The target is a HIT family protein from Bacteria candidate phyla.

Target sequence: MDDCIFCKIANGNILAKKIYENEYVYAFLDASPKGKGHTLVIPKAHFENIYDVNEKVLCDIYTVVKKLSIHLKKKLNCGGITIVQNNEEIGGQSVFHLHVHILPKYEVEENDYDMDELWKLLSIEEL

Starting nanobody (VHH), numbered sequentially along the chain: DVQLVESGGGVVQPGGSLRLSCVASGYLSNFAAVGWYRQAPGKEREKVAHIFLTGGTTYADSAKGRFTISRDESKNTVYLQMNSLRPEDTAAYYCRAISLKDGEEYWGQGTLVTVSS

Here is the predicted structure of the unmutated complex.
Amino acid sequence: MDDCIFCKIANGNILAKKIYENEYVYAFLDASPKGKGHTLVIPKAHFENIYDVNEKVLCDIYTVVKKLSIHLKKKLNCGGITIVQNNEEIGGQSVFHLHVHILPKYEVEENDYDMDELWKLLSIEEL
Amino acid sequence: DVQLVESGGGVVQPGGSLRLSCVASGYLSNFAAVGWYRQAPGKEREKVAHIFLTGGTTYADSAKGRFTISRDESKNTVYLQMNSLRPEDTAAYYCRAISLKDGEEYWGQGTLVTVSS
Repeated sequence: MDDCIFCKIANGNILAKKIYENEYVYAFLDASPKGKGHTLVIPKAHFENIYDVNEKVLCDIYTVVKKLSIHLKKKLNCGGITIVQNNEEIGGQSVFHLHVHILPKYEVEENDYDMDELWKLLSIEEL
Repeated sequence: DVQLVESGGGVVQPGGSLRLSCVASGYLSNFAAVGWYRQAPGKEREKVAHIFLTGGTTYADSAKGRFTISRDESKNTVYLQMNSLRPEDTAAYYCRAISLKDGEEYWGQGTLVTVSS
């Protein structure tokens, strides 16, 4: 039995606030966000981290990361975006399913927002 | 040993309807996505629609409002309902699936759709 929470999210067994998906990639709002618009981008197939993913899937992930970063910056009017991908526990990885964080950054901390309204604002069918 | 078998193609007049079926070997839950592509003579193969394991769907602009993709888990089948057909929809239609196990794509052999008066 697959115990990976991100696999369950990507296959629809666990509900998440989906922003975008295509045939290879699933993107959703982090349930415990580090800031407004904190988005995770994952492959639908299970790869542990950057070491075992093939280059095609890696390119598919980062194509989505690029397009979503542009989308998020426009919708959120943030000052900038940090992209983080951690590998292994010492490298900061806590879920062992490859994931990329998109972290919108603001000059003034954005603390007063509703996650359902944010989800509605950011969700997009096509990039 | 992924096998995809399409059916439901045929000849129809403009404005008519067809329903295509793609039967997968094994379970539909083995695929992150199943979709339809088409190729008209002399043209490149193009996406028509996808349905994801999550239940989400996407459509090419040419299909929006006329075509509906759906799935039936009990029959391991994905359908493409095509309404308001036009001569421009004439093509070979191919089923494509993306495996959750390895992220690889698999194709069926195609079914021919002809729209003519």

Every structure and binding outcome described here was computed, not measured.

The first candidate carried R96V in CDR3, where arginine formed a salt bridge with the target's Glu23 and a hydrogen bond to its Tyr24. It was predicted to bind far more weakly than the parent sequence, with no reliable binding pose. Valine's short, nonpolar side chain can make neither interaction, which probably explained the loss.

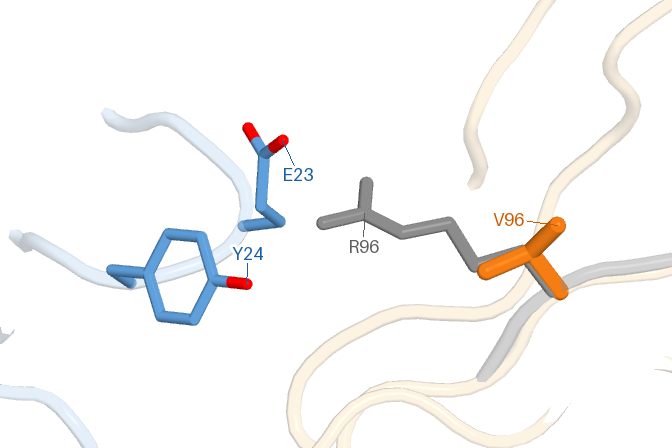
R96V overlaid on the parent pose, with the old side chain in gray, the new one in orange and target Glu23 and Tyr24 in blue. These views use one predicted model apiece and draw its polar contacts as dashes; the description keeps to bonds found in a majority of the models.

F52R replaced a CDR2 phenylalanine that lay against target Glu21, Asn22 and Glu23. Predicted affinity was much lower, and the complex could not be modelled with confidence. Despite the nearby acids, a flexible positive side chain apparently could not substitute for the fit of the phenyl ring.

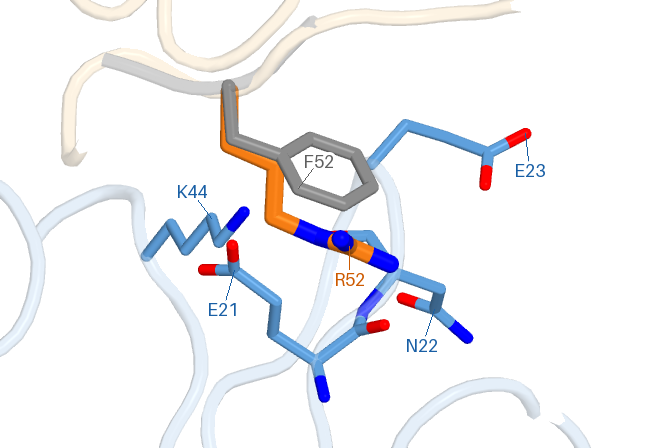
F52R overlaid on the parent pose, with target Glu21, Asn22, Glu23 and Lys44.

Next door, L53H changed a leucine resting on the target's Asn11. The candidate ranked far worse and had no dependable pose. A rigid, polar imidazole may have been a poor match for a spot that accommodated leucine.

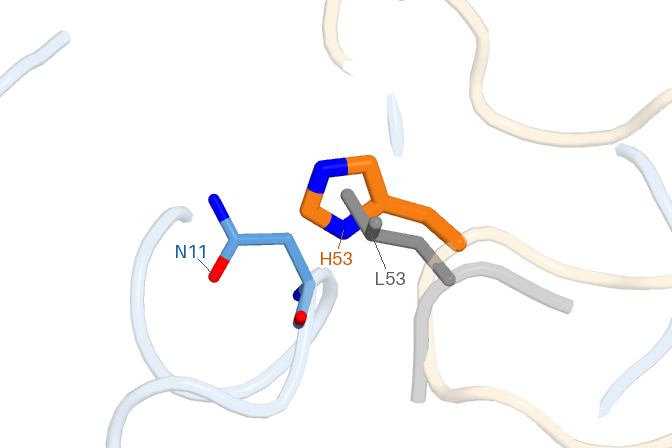
L53H beside target Asn11.

G56S added a side chain to a CDR2 glycine that only grazed target Glu21. The mutation was predicted to diminish binding sharply, leaving the nanobody's placement uncertain. So slight a contact did not explain this; the loop may have needed a backbone conformation that glycine adopts most easily.

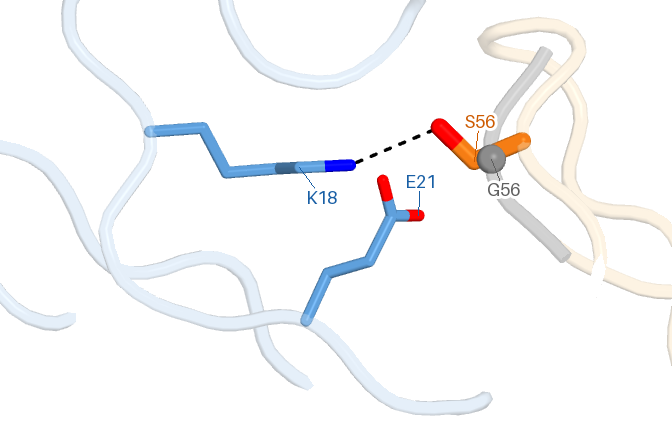
G56S with target Lys18 and Glu21.

In CDR3, Ile98 nestled against the target's Glu23 and Tyr24, and I98L exchanged it for its isomer. This candidate was predicted to bind much more weakly. No convincing pose emerged even though size and hydrophobicity were preserved, suggesting that isoleucine's particular shape mattered.

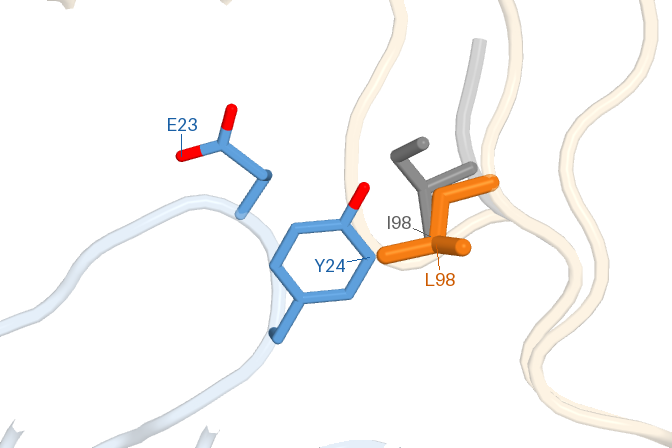
I98L with target Glu23 and Tyr24.

I98H put histidine in place of that same isoleucine, next to target Glu23 and Tyr24. It ranked far below the parent sequence, again without a trustworthy pose. A flat, polar ring presumably could not reproduce the close aliphatic fit.

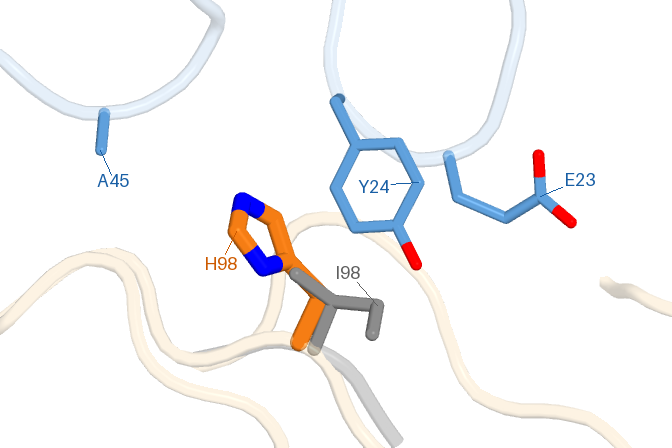
I98H with target Glu23, Tyr24 and Ala45.

G56L returned to the CDR2 glycine at the fringe of target Glu21. Predicted affinity fell steeply, and the binding mode was unresolved. With both small, polar serine and larger, nonpolar leucine disfavored, the likely requirement was the absence of a side chain.

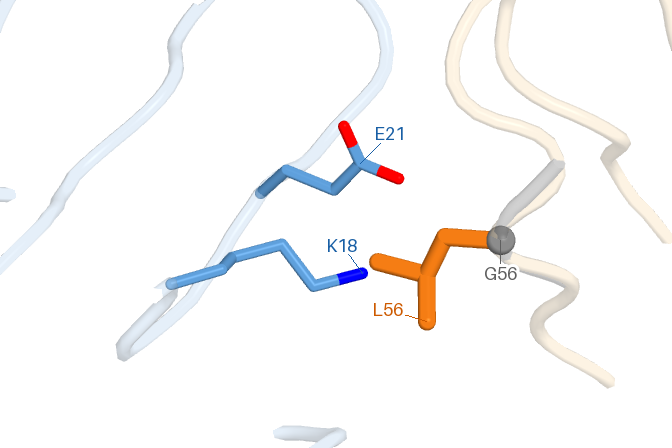
G56L overlaid on the parent pose, with target Lys18 and Glu21.

A33H enlarged a CDR1 alanine that sat against the target's Glu23. It was predicted to diminish binding greatly and yielded no reliable pose. Binder residues Phe52, Arg96 and Ile98 also gathered around that glutamate, so there was probably little room for a ring.

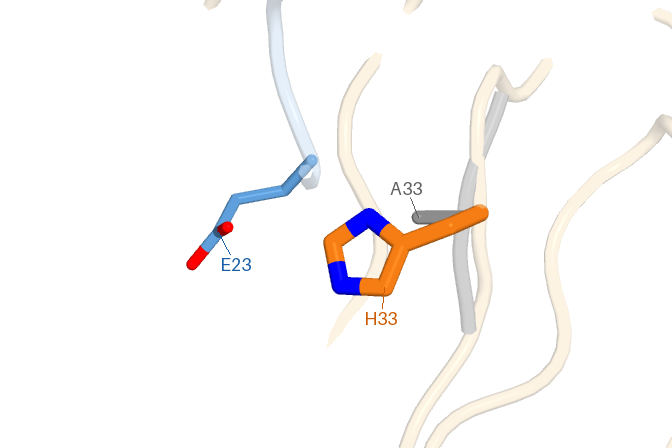
A33H beside target Glu23.

G103R altered a CDR3 glycine that lightly brushed target Tyr24 and Ala45. The candidate ranked worse, and its pose was uncertain. A long, charged side chain may have been too much for this partly hydrophobic patch.

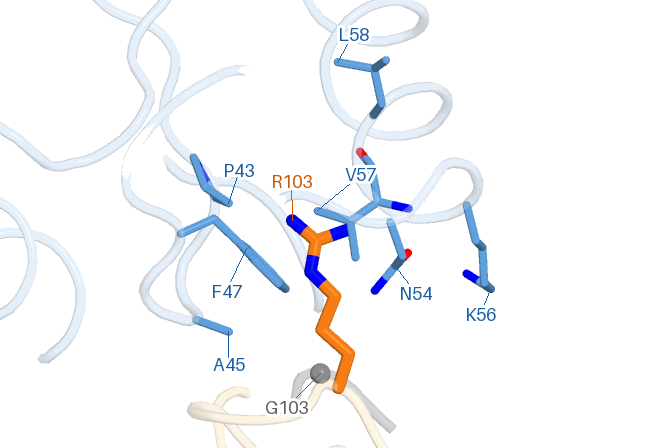
G103R overlaid on the parent pose, with target residues including Ala45, Phe47, Asn54, Lys56 and Val57.

G103A gave the same glycine, at the edge of target Tyr24 and Ala45, a methyl group. This candidate was predicted to bind more tightly and became the parent sequence. Ala103 now packed against the target's Tyr24. The methyl likely filled a small gap that could not take arginine, and it may also have steadied the loop.

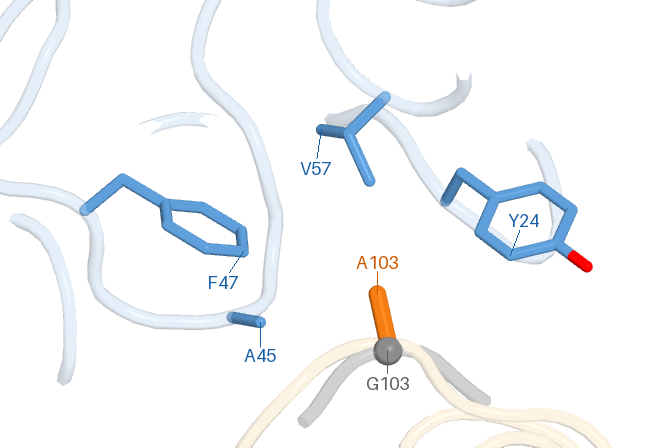
G103A with target Tyr24, Ala45, Phe47 and Val57.

On the Ala103 background, T58V changed a CDR2 threonine in marginal contact with target Glu126. Predicted affinity was lower. Val58 made no consistent contact with the target, although the binder's Lys47 gained a salt bridge to target Glu23. That new pair evidently did not compensate, and threonine's hydroxyl may have suited the acidic neighbor better than a methyl.

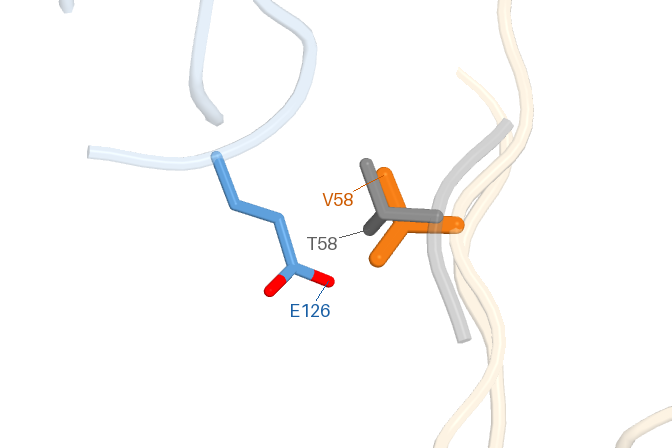
T58V near target Glu126.

I98T shortened the CDR3 isoleucine lying against target Glu23 and Tyr24. It was predicted to bind far more weakly than the parent sequence, with no credible pose. Threonine shares isoleucine's branching near the backbone but is smaller and polar, so branching alone appeared insufficient.

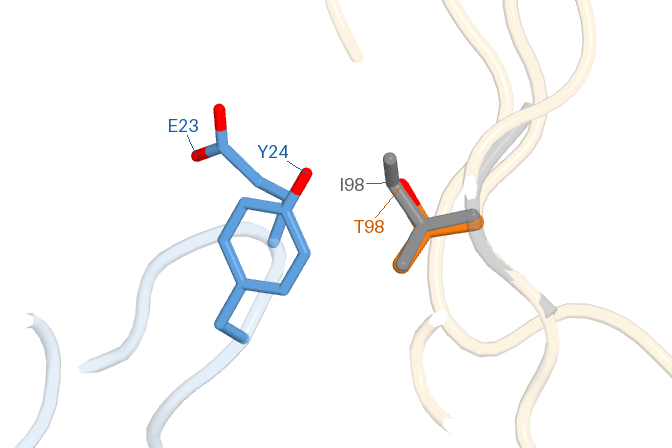
I98T with target Glu23 and Tyr24.

L53T swapped the CDR2 leucine on target Asn11 for threonine. The mutation was predicted to diminish binding. Thr53 still rested on Asn11, so the contacts offered no clear explanation. Taken with the histidine result, it suggested a preference for leucine's nonpolar bulk.

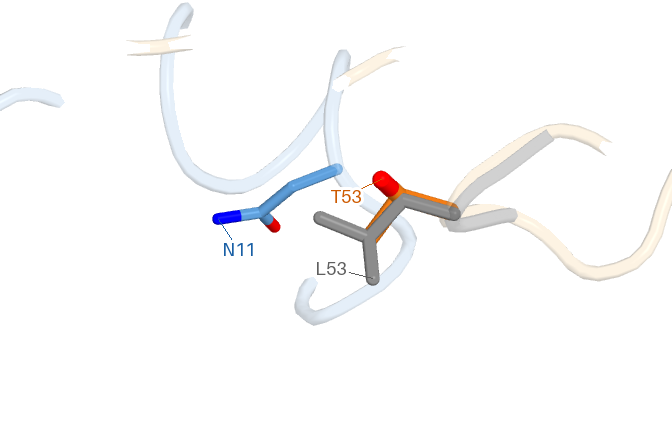
L53T beside target Asn11.

I98L was then tested with Ala103 present, again replacing the isoleucine that contacted target Glu23 and Tyr24. It ranked far worse, and no dependable pose was found. The added packing on Tyr24 from Ala103 had apparently not relaxed the need for isoleucine's shape.

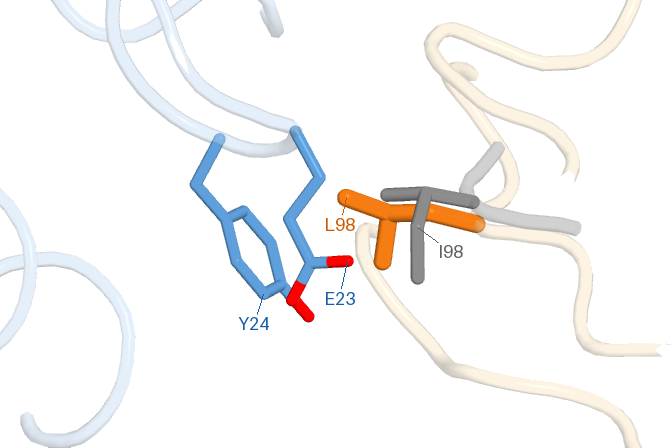
I98L in the Ala103 design, with target Glu23 and Tyr24.

L100R replaced a CDR3 leucine that leaned on the target's Lys44. It was predicted to boost binding and was carried into the parent sequence alongside G103A. Arg100 made only glancing contacts with target Asp2, Asn11, Lys44, Ala45 and His46, which did not clearly account for the gain. Arginine may have been more comfortable than leucine at this polar edge, perhaps helped by a loose attraction to Asp2.

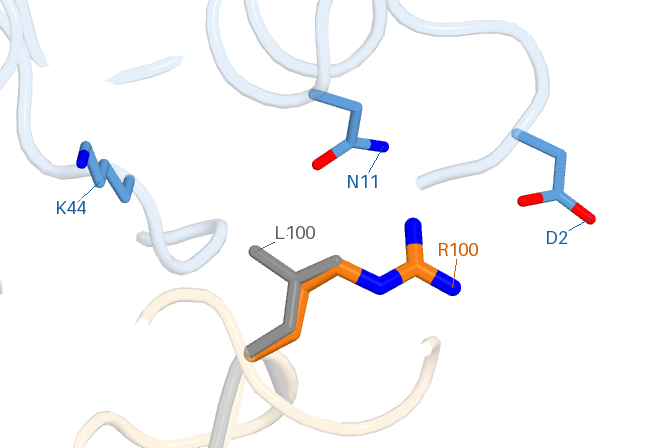
L100R with target Asp2, Asn11 and Lys44.

F52W enlarged the CDR2 ring that covered target Glu21, Asn22 and Glu23. Predicted affinity was far lower than for the parent sequence. Trp52 touched the same residues, but the binder's Thr54 lost its packing against target Glu21 and Tyr26. The bigger ring probably displaced the neighboring part of the loop; as with arginine, phenylalanine's fit seemed hard to reproduce.

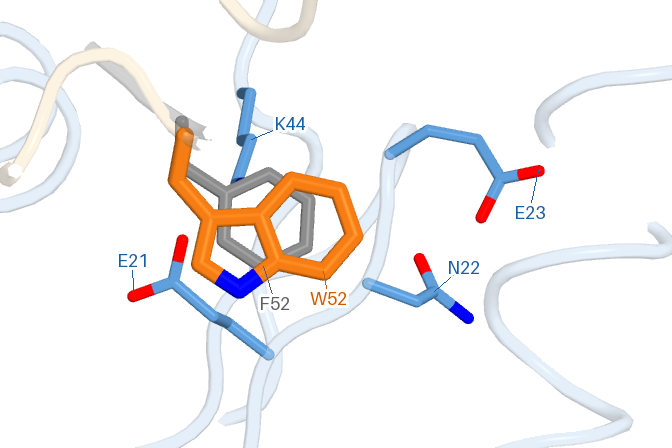
F52W with target Glu21, Asn22, Glu23 and Lys44.

Y59P changed a CDR2 tyrosine that only skimmed target Glu126. The candidate ranked worse. Pro59 had no persistent target contact, while the salt bridge from binder Lys47 to target Glu23 appeared again, once more without a net benefit. Proline restricts the backbone and lacks an amide hydrogen, so it may have disturbed the strand leading out of the loop.

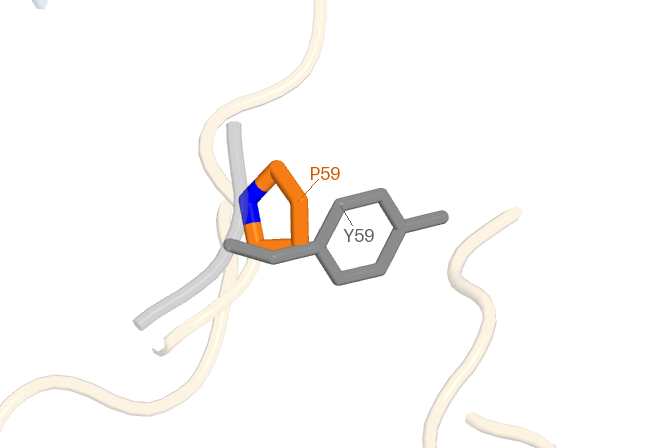
Y59P, with no target residue close enough to be drawn.

The best design overall combined G103A and L100R. It ranked far better than the starting nanobody, and its predicted interface was moderately confident.

Final sequence: DVQLVESGGGVVQPGGSLRLSCVASGYLSNFAAVGWYRQAPGKEREKVAHIFLTGGTTYADSAKGRFTISRDESKNTVYLQMNSLRPEDTAAYYCRAISRKDAEEYWGQGTLVTVSS

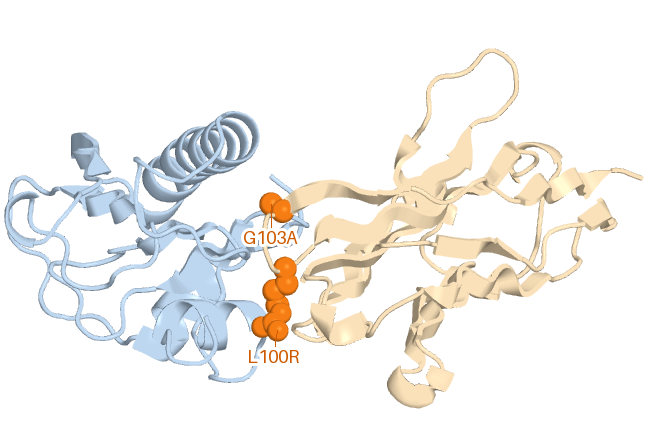
The whole final complex, with the target in pale blue, the binder in pale orange and the side chains changed by L100R and G103A as orange spheres.

The predictions favored a binder closely fitted around the target's Glu21 to Tyr24 stretch. In CDR3, that meant Arg96 for a salt bridge to target Glu23 and a hydrogen bond to Tyr24, with Ile98 packing against both. Position 103 did best with a small methyl group, which in the final model touched target Tyr24 and Phe47. At position 100, on the polar edge, arginine was preferred to leucine.

In CDR2, the predictions favored a phenyl ring at 52 over target Glu21 to Glu23, a nonpolar leucine at 53 on Asn11, and glycine at 56. Binder Thr54 hydrogen-bonded to target Glu21 and packed against Asn11, Glu21 and Tyr26, though it was never varied. In CDR1, small Ala33 suited the crowded surroundings of target Glu23, and Ala32, also untested, contacted Lys44.

The changes to avoid, by these predictions, were removing the charge at binder position 96, adding bulk at 33 or 52, placing a side chain at 56 or a long one at 103, and introducing polar residues at 53. Even a conservative swap at 98 was disfavored, as were valine at 58 and proline at 59. The predicted gains came from lightly engaged or peripheral CDR3 positions, with the central contacts left intact.